Client: My target is UPF0305 protein AW729_06675 from an unclassified Methanosphaera, or possibly one domain of it.

Target sequence: MLTEGNLTYDQLKEILQEKADEIKLDDLYELSYLFNDDVKYLPDKYGEDYRKSIVQLMIKRYNLLKNDKKSYPGLVDKDEIAKINELLNREFEDKILNKFNIIIIYTGYFLKEPIHPSSSVFAGLKSISYDGENYYCPIKKHHVENENAICKYCIAKEV

Starting nanobody: EVQLVESGGGLVQPGGSLRLSCTASGMKYSPLAMGWYRQAPGNQRELAATITIDGDINYADSVKGRFTISRDKNTVYLQMNSLKPEDTAVYYCHLARLNNYGFLLFYWGQGTQVTVSS

Co-folded model of the target and the binder:
Amino acid sequence: MLTEGNLTYDQLKEILQEKADEIKLDDLYELSYLFNDDVKYLPDKYGEDYRKSIVQLMIKRYNLLKNDKKSYPGLVDKDEIAKINELLNREFEDKILNKFNIIIIYTGYFLKEPIHPSSSVFAGLKSISYDGENYYCPIKKHHVENENAICKYCIAKEV
Amino acid sequence: EVQLVESGGGLVQPGGSLRLSCTASGMKYSPLAMGWYRQAPGNQRELAATITIDGDINYADSVKGRFTISRDKNTVYLQMNSLKPEDTAVYYCHLARLNNYGFLLFYWGQGTQVTVSS
Repeated sequence: MLTEGNLTYDQLKEILQEKADEIKLDDLYELSYLFNDDVKYLPDKYGEDYRKSIVQLMIKRYNLLKNDKKSYPGLVDKDEIAKINELLNREFEDKILNKFNIIIIYTGYFLKEPIHPSSSVFAGLKSISYDGENYYCPIKKHHVENENAICKYCIAKEV
Repeated sequence: EVQLVESGGGLVQPGGSLRLSCTASGMKYSPLAMGWYRQAPGNQRELAATITIDGDINYADSVKGRFTISRDKNTVYLQMNSLKPEDTAVYYCHLARLNNYGFLLFYWGQGTQVTVSS
């Protein structure tokens, strides 16, 4: 639990890095399991490209977090501390995802990127777009009534 | 436990028509996409048609102009006209939905046989 007092971005990064040190090789393997056998019959472009892009991106960001030596001046907003605490204490049905919530925080507050990759990996679904200022996610609107969806922690806007 | 129930397959003569339907159940939220894949004996399963929750449609080149896909919430239909012997296959209903972490999960029906023969 993060304190509701003053918290710097440097302190937040160090807390995330400490939690990242608790992630093991078996956990990274389990993450790949989330992409089940149901993609077996999809064309390589849709199933395999999707699995590769998500898993590779999460592993890349995990390594970026662990190796991040940059200084981040400033204080984390109190409203954002509450949101971060909510995500850190969140329990997903897929328990392995609870260990990777730190990547969602790092992505939004440090990398300032959308949670999902920008490439399209399903026939007919549009990609995340960028207009030079904001990211737009065509999927986010379909989660509006799902209070458990991770999309509320994503910087991308609805289309 | 998502379930897909297909119907509408059968035996028809060349030039005939069939209408497939598939209803998805066991989900809280509507799937992002539904559609049909088909598999002829000895072949890989291939796309026939898909339709997204936003109404975007994709057809395989081999069925364009002859097949029409449509969707009403969790039910998808495939109107198959001008059927040819090469359309003979097991037709599988297919859907994609998001889990709470935003990952796409894919599901398949048990399949319905379509046979186009004299």

What is the site like?

Consultant: It combines helices and loops, with hydrophobic target residues such as F35, I54, F92 and F122 and polar ones such as K141, H142 and N146. Numbering is sequential along each chain, with no antibody scheme. All structures and outcomes here are computational predictions, judged at the interface, and none is measured. Each mutant is compared with the parent sequence, the best design so far.

Client: What about T to K at position 52 in CDR2, with F to W at 106 in CDR3?

Consultant: Predicted binding is much weaker. In the parent, T52 rests against target G124 and L125, and F106 against target V39, L42 and F122. Both replacements are larger and may crowd these surfaces, but the mutant has no reliable pose to confirm that.

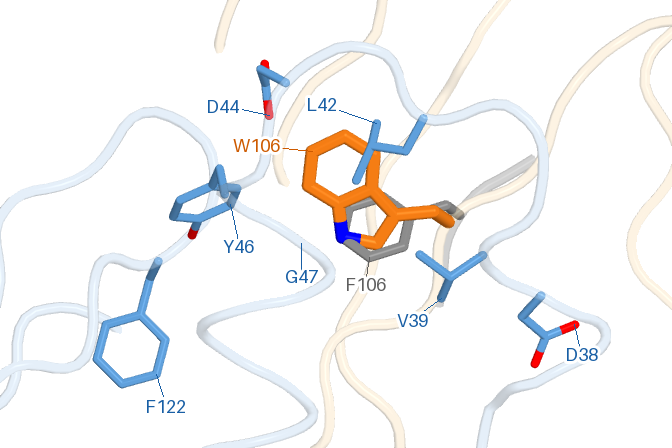
F to W at position 106 near target V39, L42 and F122, with the old side chain gray, the new one orange and target residues blue. In every panel, a dashed line is a polar contact in that particular model; the text follows the consensus of the predictions, so the two can differ.

Client: And F to A at position 103 with L to E at 104, both in CDR3?

Consultant: Computed binding goes down, and placement becomes uncertain. Binder F103 touches target F35 and I54, while L104 lies on target Y50 and F122. Removing a ring and putting a charge beside aromatics could each be costly.

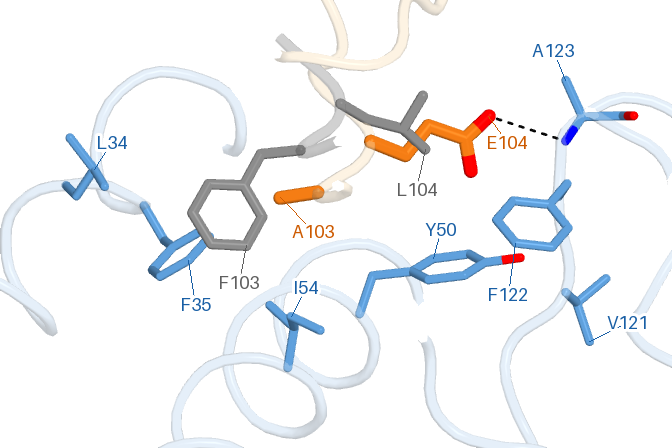
F to A at position 103 and L to E at 104, near target F35, Y50, I54 and F122.

Client: How does D to G at position 54 in CDR2 fare, with H to Q at 94 in CDR3?

Consultant: It comes out behind in the prediction. Glycine cannot keep binder D54's salt bridge to target K141, and glutamine replaces the ring that meets target L42. Without a dependable pose, either loss is only a possible cause.

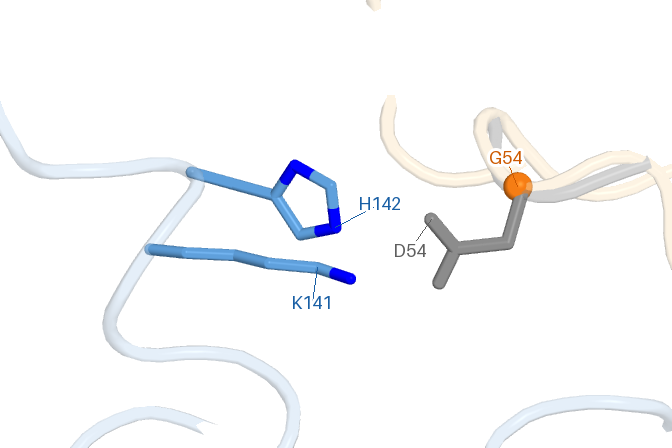
D to G at position 54, overlaid on the parent's pose, near target K141 and H142.

Client: Within CDR3, what about A to P at position 96 and Y to F at 101?

Consultant: The calculation disfavors the pair and gives no trustworthy pose. Binder A96 has no stable target contact, while Y101 sits against target F92, L97 and I150. Proline may distort the loop, or the lost hydroxyl may matter.

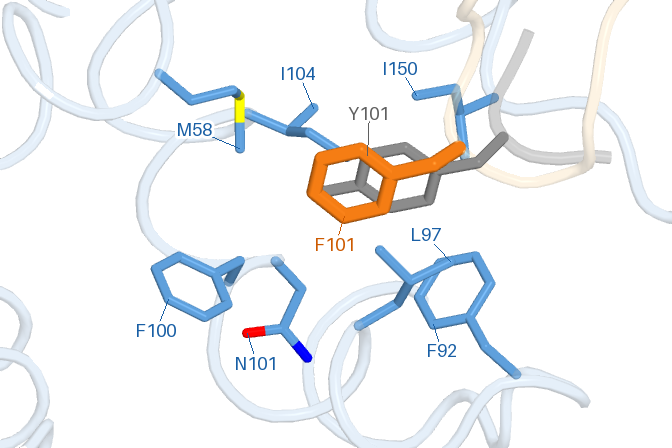
Y to F at position 101, near target F92, L97 and I150.

Client: Suppose we take S to T at position 30 in CDR1 and N to D at 100 in CDR3?

Consultant: Predicted affinity rises, and this becomes the parent sequence. Neither residue at binder position 30 holds a steady contact. Binder D100 gives up asparagine's hydrogen bond to target N146, keeps target N148 and the backbone bond to I150, and adds packing on F92. Binder Y29 also reaches target H143. The fit may be better overall, but neither mutation can be credited alone.

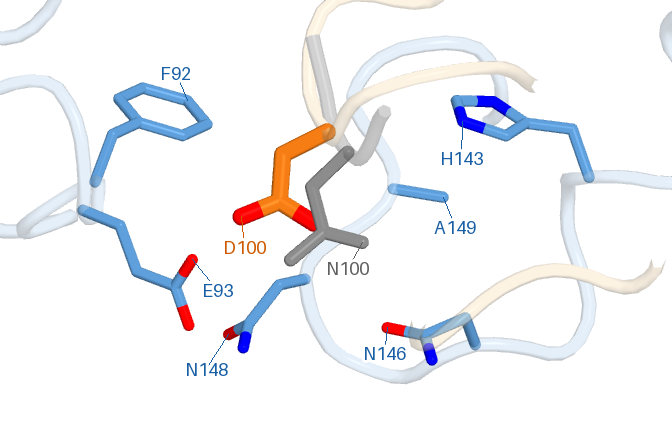
N to D at position 100, near target F92, N146 and N148.

Client: What happens with Y to N at position 29 in CDR1 and L to P at 105 in CDR3?

Consultant: Computed binding goes down sharply, with no clear placement. Binder Y29 covers target H143, N146 and A149, and L105 touches target F35. Asparagine offers less packing surface, and proline may bend CDR3 unfavorably.

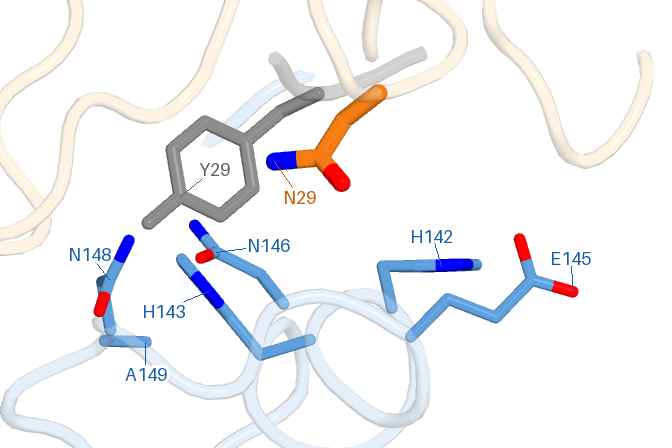
Y to N at position 29, near target H143, N146 and A149.

Client: And D to G at position 100 with L to F at 104, in CDR3?

Consultant: Predicted binding is weaker. Binder G100 keeps the backbone bond to target I150 but loses packing on F92 and N148. Binder F104 still touches target Y50 and extends to F122, L125 and I139, yet its backbone hydrogen bond to Y50 disappears. The added packing apparently fails to repay the losses.

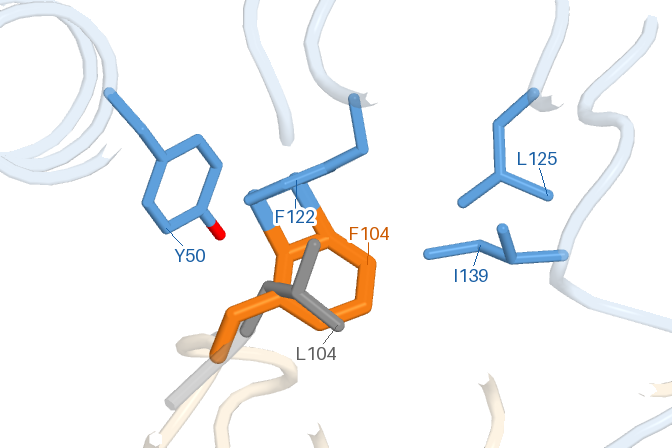
L to F at position 104, near target Y50, F122, L125 and I139.

Client: What about F to L at both positions 103 and 106 of CDR3?

Consultant: That falls far behind in the prediction. In this parent, binder F103 nestles among target L34, F35, I54 and M58, and F106 among target D37, V39, L42 and Y46. Leucine may be too small to replace these rings, though the mutant's pose is unresolved.

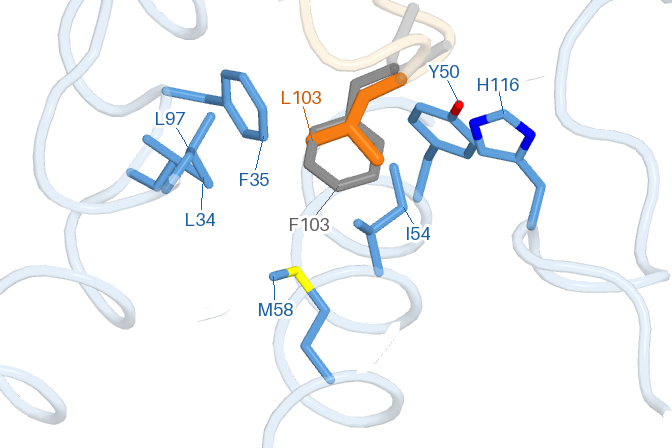
F to L at position 103, near target L34, F35, I54 and M58.

Client: How about D to V at position 54 in CDR2 and G to F at 102 in CDR3?

Consultant: Predicted affinity falls steeply, and no convincing pose emerges. Valine cannot reproduce binder D54's salt bridges to target K126 and K141 or its hydrogen bond to H142. Binder G102 bonds through its backbone to target H116, where a ring may not fit.

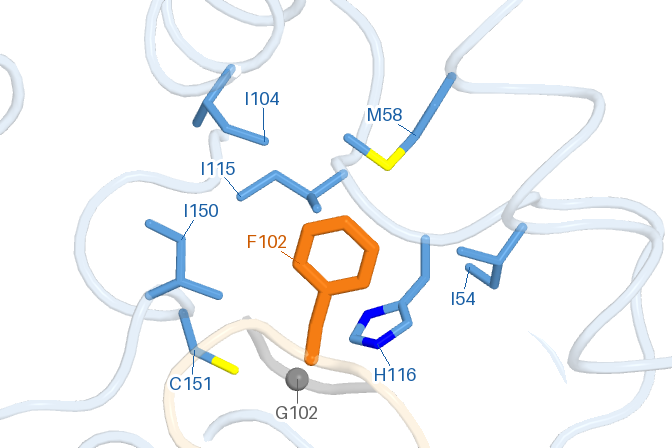
G to F at position 102, near target I115, H116 and I150.

Client: And F to Q at position 103 with L to W at 105, in CDR3?

Consultant: The calculation strongly disfavors them. Glutamine puts a polar group where binder F103 meets the hydrophobic patch around target F35, and tryptophan adds bulk where L105 touches that same residue. Either could disrupt packing, but the geometry is uncertain.

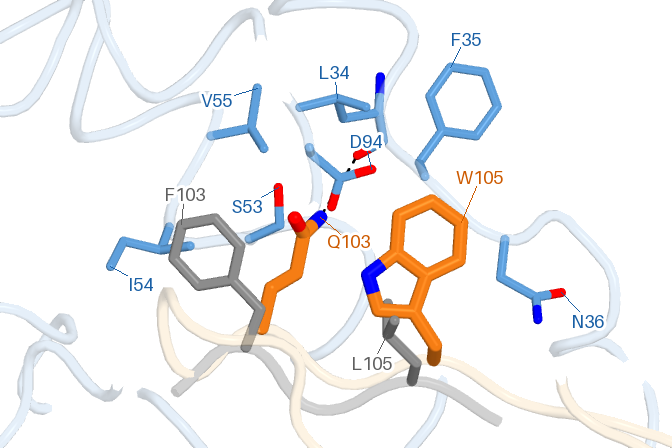
F to Q at position 103 and L to W at 105, near target L34, F35 and I54.

Client: In CDR1, what do Y to L at position 29 and L to I at 32 do?

Consultant: Predicted binding is stronger, so both enter the parent sequence. Binder L29 retains target H143, N146 and A149 and adds N148. Binder I32 keeps target I139 and trades H142 for F122 and A123. Elsewhere, binder K28 gains packing on target E93 and N148, and R97 forms a salt bridge with E93. The pair seems to seat both CDR1 and CDR3 better.

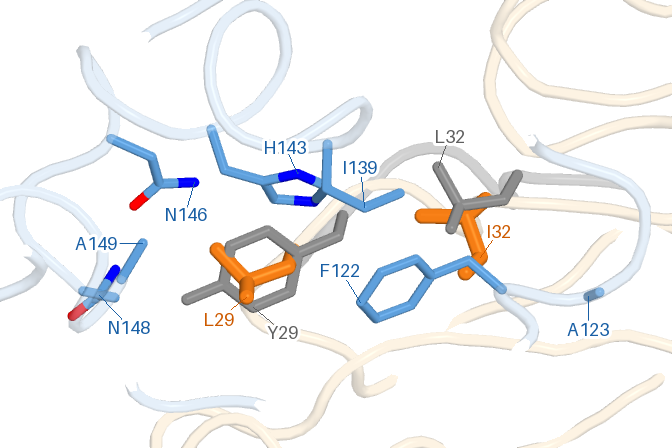
Y to L at position 29 and L to I at 32, near target F122, I139, H143 and N148.

Client: What about L to V at position 98 and D to I at 100, in CDR3?

Consultant: Computed binding drops a long way, leaving no credible pose. Binder L98 only grazes target H116 and I139. Binder D100 now lies against target F92 and E93 and hydrogen-bonds to the E93 backbone, despite their like charges. Isoleucine's side chain cannot make that bond, and two beta-branched residues may strain the loop.

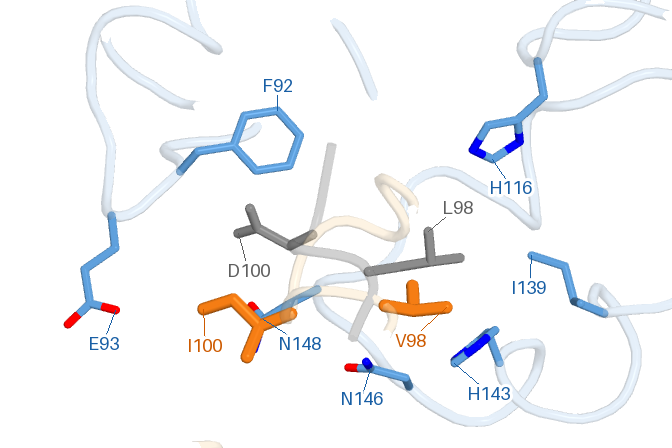
L to V at position 98 and D to I at 100, near target F92, E93, H116 and I139.

Client: And R to S at position 97 with L to I at 105, also in CDR3?

Consultant: Predicted affinity falls markedly. Binder S97 loses the salt bridge to target E93, while I105 still touches target F35. The pose shifts, and binder K28 loses target E93, N146 and N148. The missing bridge is a plausible cause, though it is not isolated.

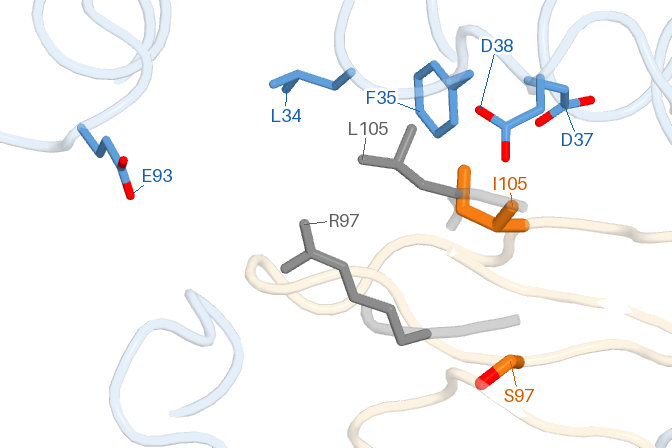
R to S at position 97 and L to I at 105, near target F35 and E93.

Client: What if we restore two starting residues, with L to Y at position 29 and D to N at 100?

Consultant: The mutant comes out far behind in the prediction. In a shifted pose, binder Y29 keeps only target N146, and N100 leaves target F92 and E93 to skim N146, N148 and A149. Binder K28's contacts go too. This supports the leucine and aspartate together without separating their contributions.

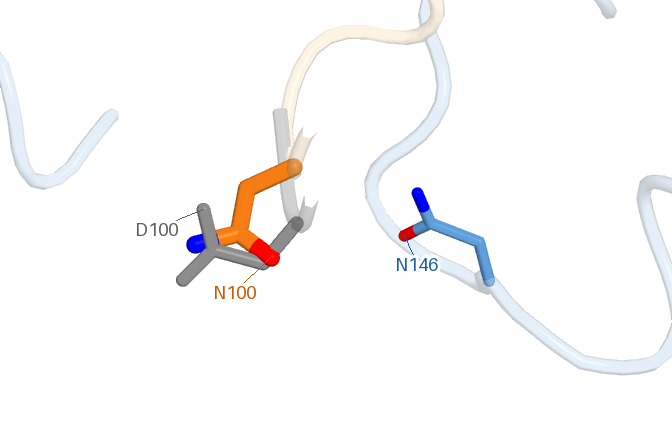
D to N at position 100 near target N146, with the parent overlaid on the new pose.

Client: How about D to N at position 54 in CDR2 and A to V at 96 in CDR3?

Consultant: Predicted binding is far weaker. Binder N54 keeps the hydrogen bond to target H142 but loses the K141 salt bridge and L125 packing. Binder V96 presses on target A123, which alanine hardly reaches, and the pose moves. The negative charge probably matters, although valine could also displace the binder.

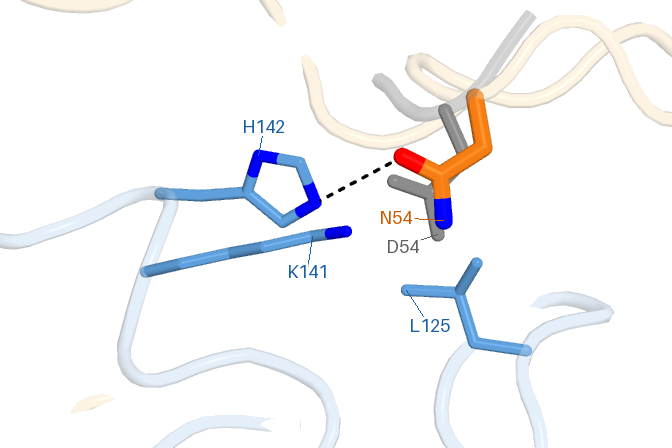
D to N at position 54, near target L125, K141 and H142.

Client: And A to L at position 33 in CDR1 with L to Q at 104 in CDR3?

Consultant: The calculation favors this mutant, which becomes the parent sequence. Binder L33 turns a faint touch on target A123 into packing. Binder Q104 preserves the Y50 hydrogen bond and the packing on target Y50 and F122, and adds hydrogen bonds to the target backbone at V121 and A123. A neutral amide may suit this spot because, unlike leucine, phenylalanine or charged glutamate, its side chain can donate hydrogen bonds. Either mutation could carry the gain.

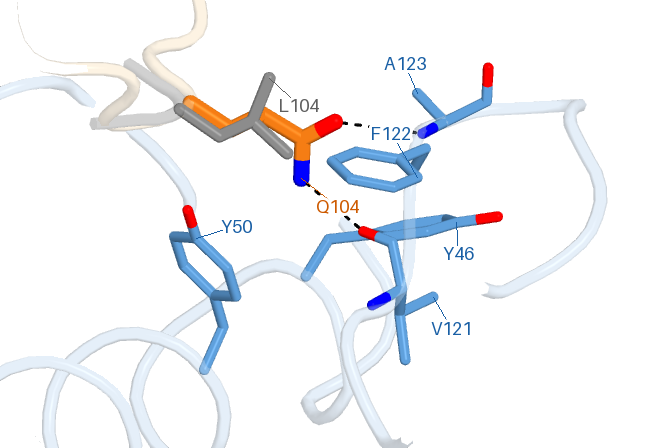
L to Q at position 104, near target Y50, V121, F122 and A123.

Client: What about I to K at position 53 in CDR2 and L to Y at 98 in CDR3?

Consultant: Computed binding goes down greatly. Binder K53 exchanges packing on target H142 for a salt bridge to E145. Binder Y98 keeps target I139 and H143, adds F122 and bonds to the A123 backbone. However, binder K28 loses target E93, N146 and N148, so the local gains may come at CDR1's expense.

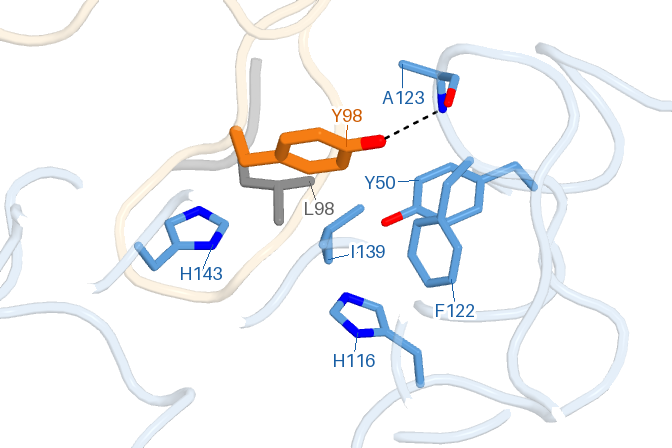
L to Y at position 98, near target F122, A123, I139 and H143.

Client: And I to T at position 53 in CDR2 with G to H at 102 in CDR3?

Consultant: Predicted affinity falls heavily. Binder T53 scarcely reaches target H142, where isoleucine packs. Binder H102 loses glycine's backbone bond to target H116, instead bonding to the I139 backbone and lying against neighbors including H143 and C151. Binder K28 again loses its contacts, suggesting that the added bulk disturbs the wider fit.

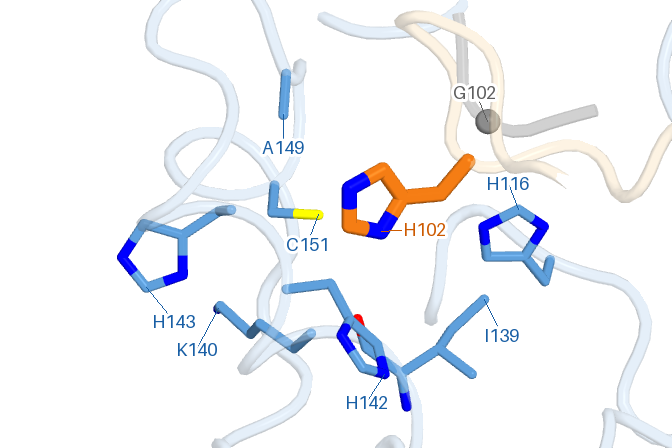
G to H at position 102, near target H116, I139, H143 and C151.

Client: Which design is best overall?

Consultant: The one carrying L29, T30, I32, L33, D100 and Q104. Its predicted binding is much stronger than the starting nanobody's, and its modelled interface is confident.

Final sequence: EVQLVESGGGLVQPGGSLRLSCTASGMKLTPILMGWYRQAPGNQRELAATITIDGDINYADSVKGRFTISRDKNTVYLQMNSLKPEDTAVYYCHLARLNDYGFQLFYWGQGTQVTVSS

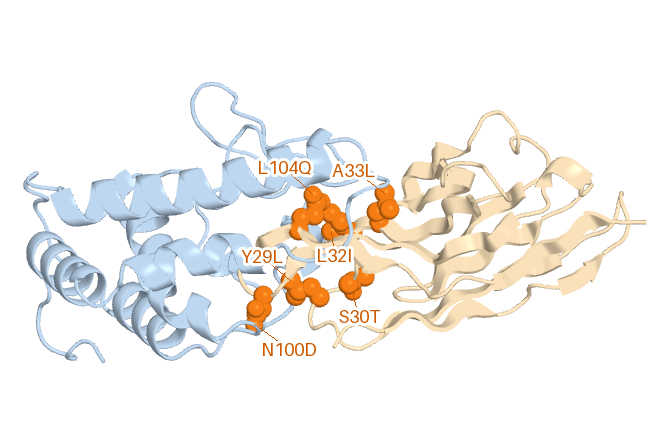
The final complex, with the target pale blue, the binder pale orange and side chains that differ from the start as orange spheres.

Client: So what does this target want from a binder?

Consultant: The predictions favor an aromatic CDR3 core: binder Y101 against target F92, L97 and F100, binder F103 against target L34, F35, I54 and M58, and binder F106 against target V39, L42 and Y46. Between them, they favor glycine at binder position 102, bonding to target H116, and glutamine at 104, bonding to the target backbone around F122.

Around that core, they favor aliphatic side chains at binder positions 29, 32, 33 and 53, binder D54 facing target K141, and binder R97 and D100 beside target E93.

They disfavor mutants that shrink the aromatic rings, enlarge position 102, put proline in CDR3 or remove those charges, and new contacts tend not to pay when binder K28 loses its hold. Because every mutant pairs two mutations, each single-position preference remains an inference.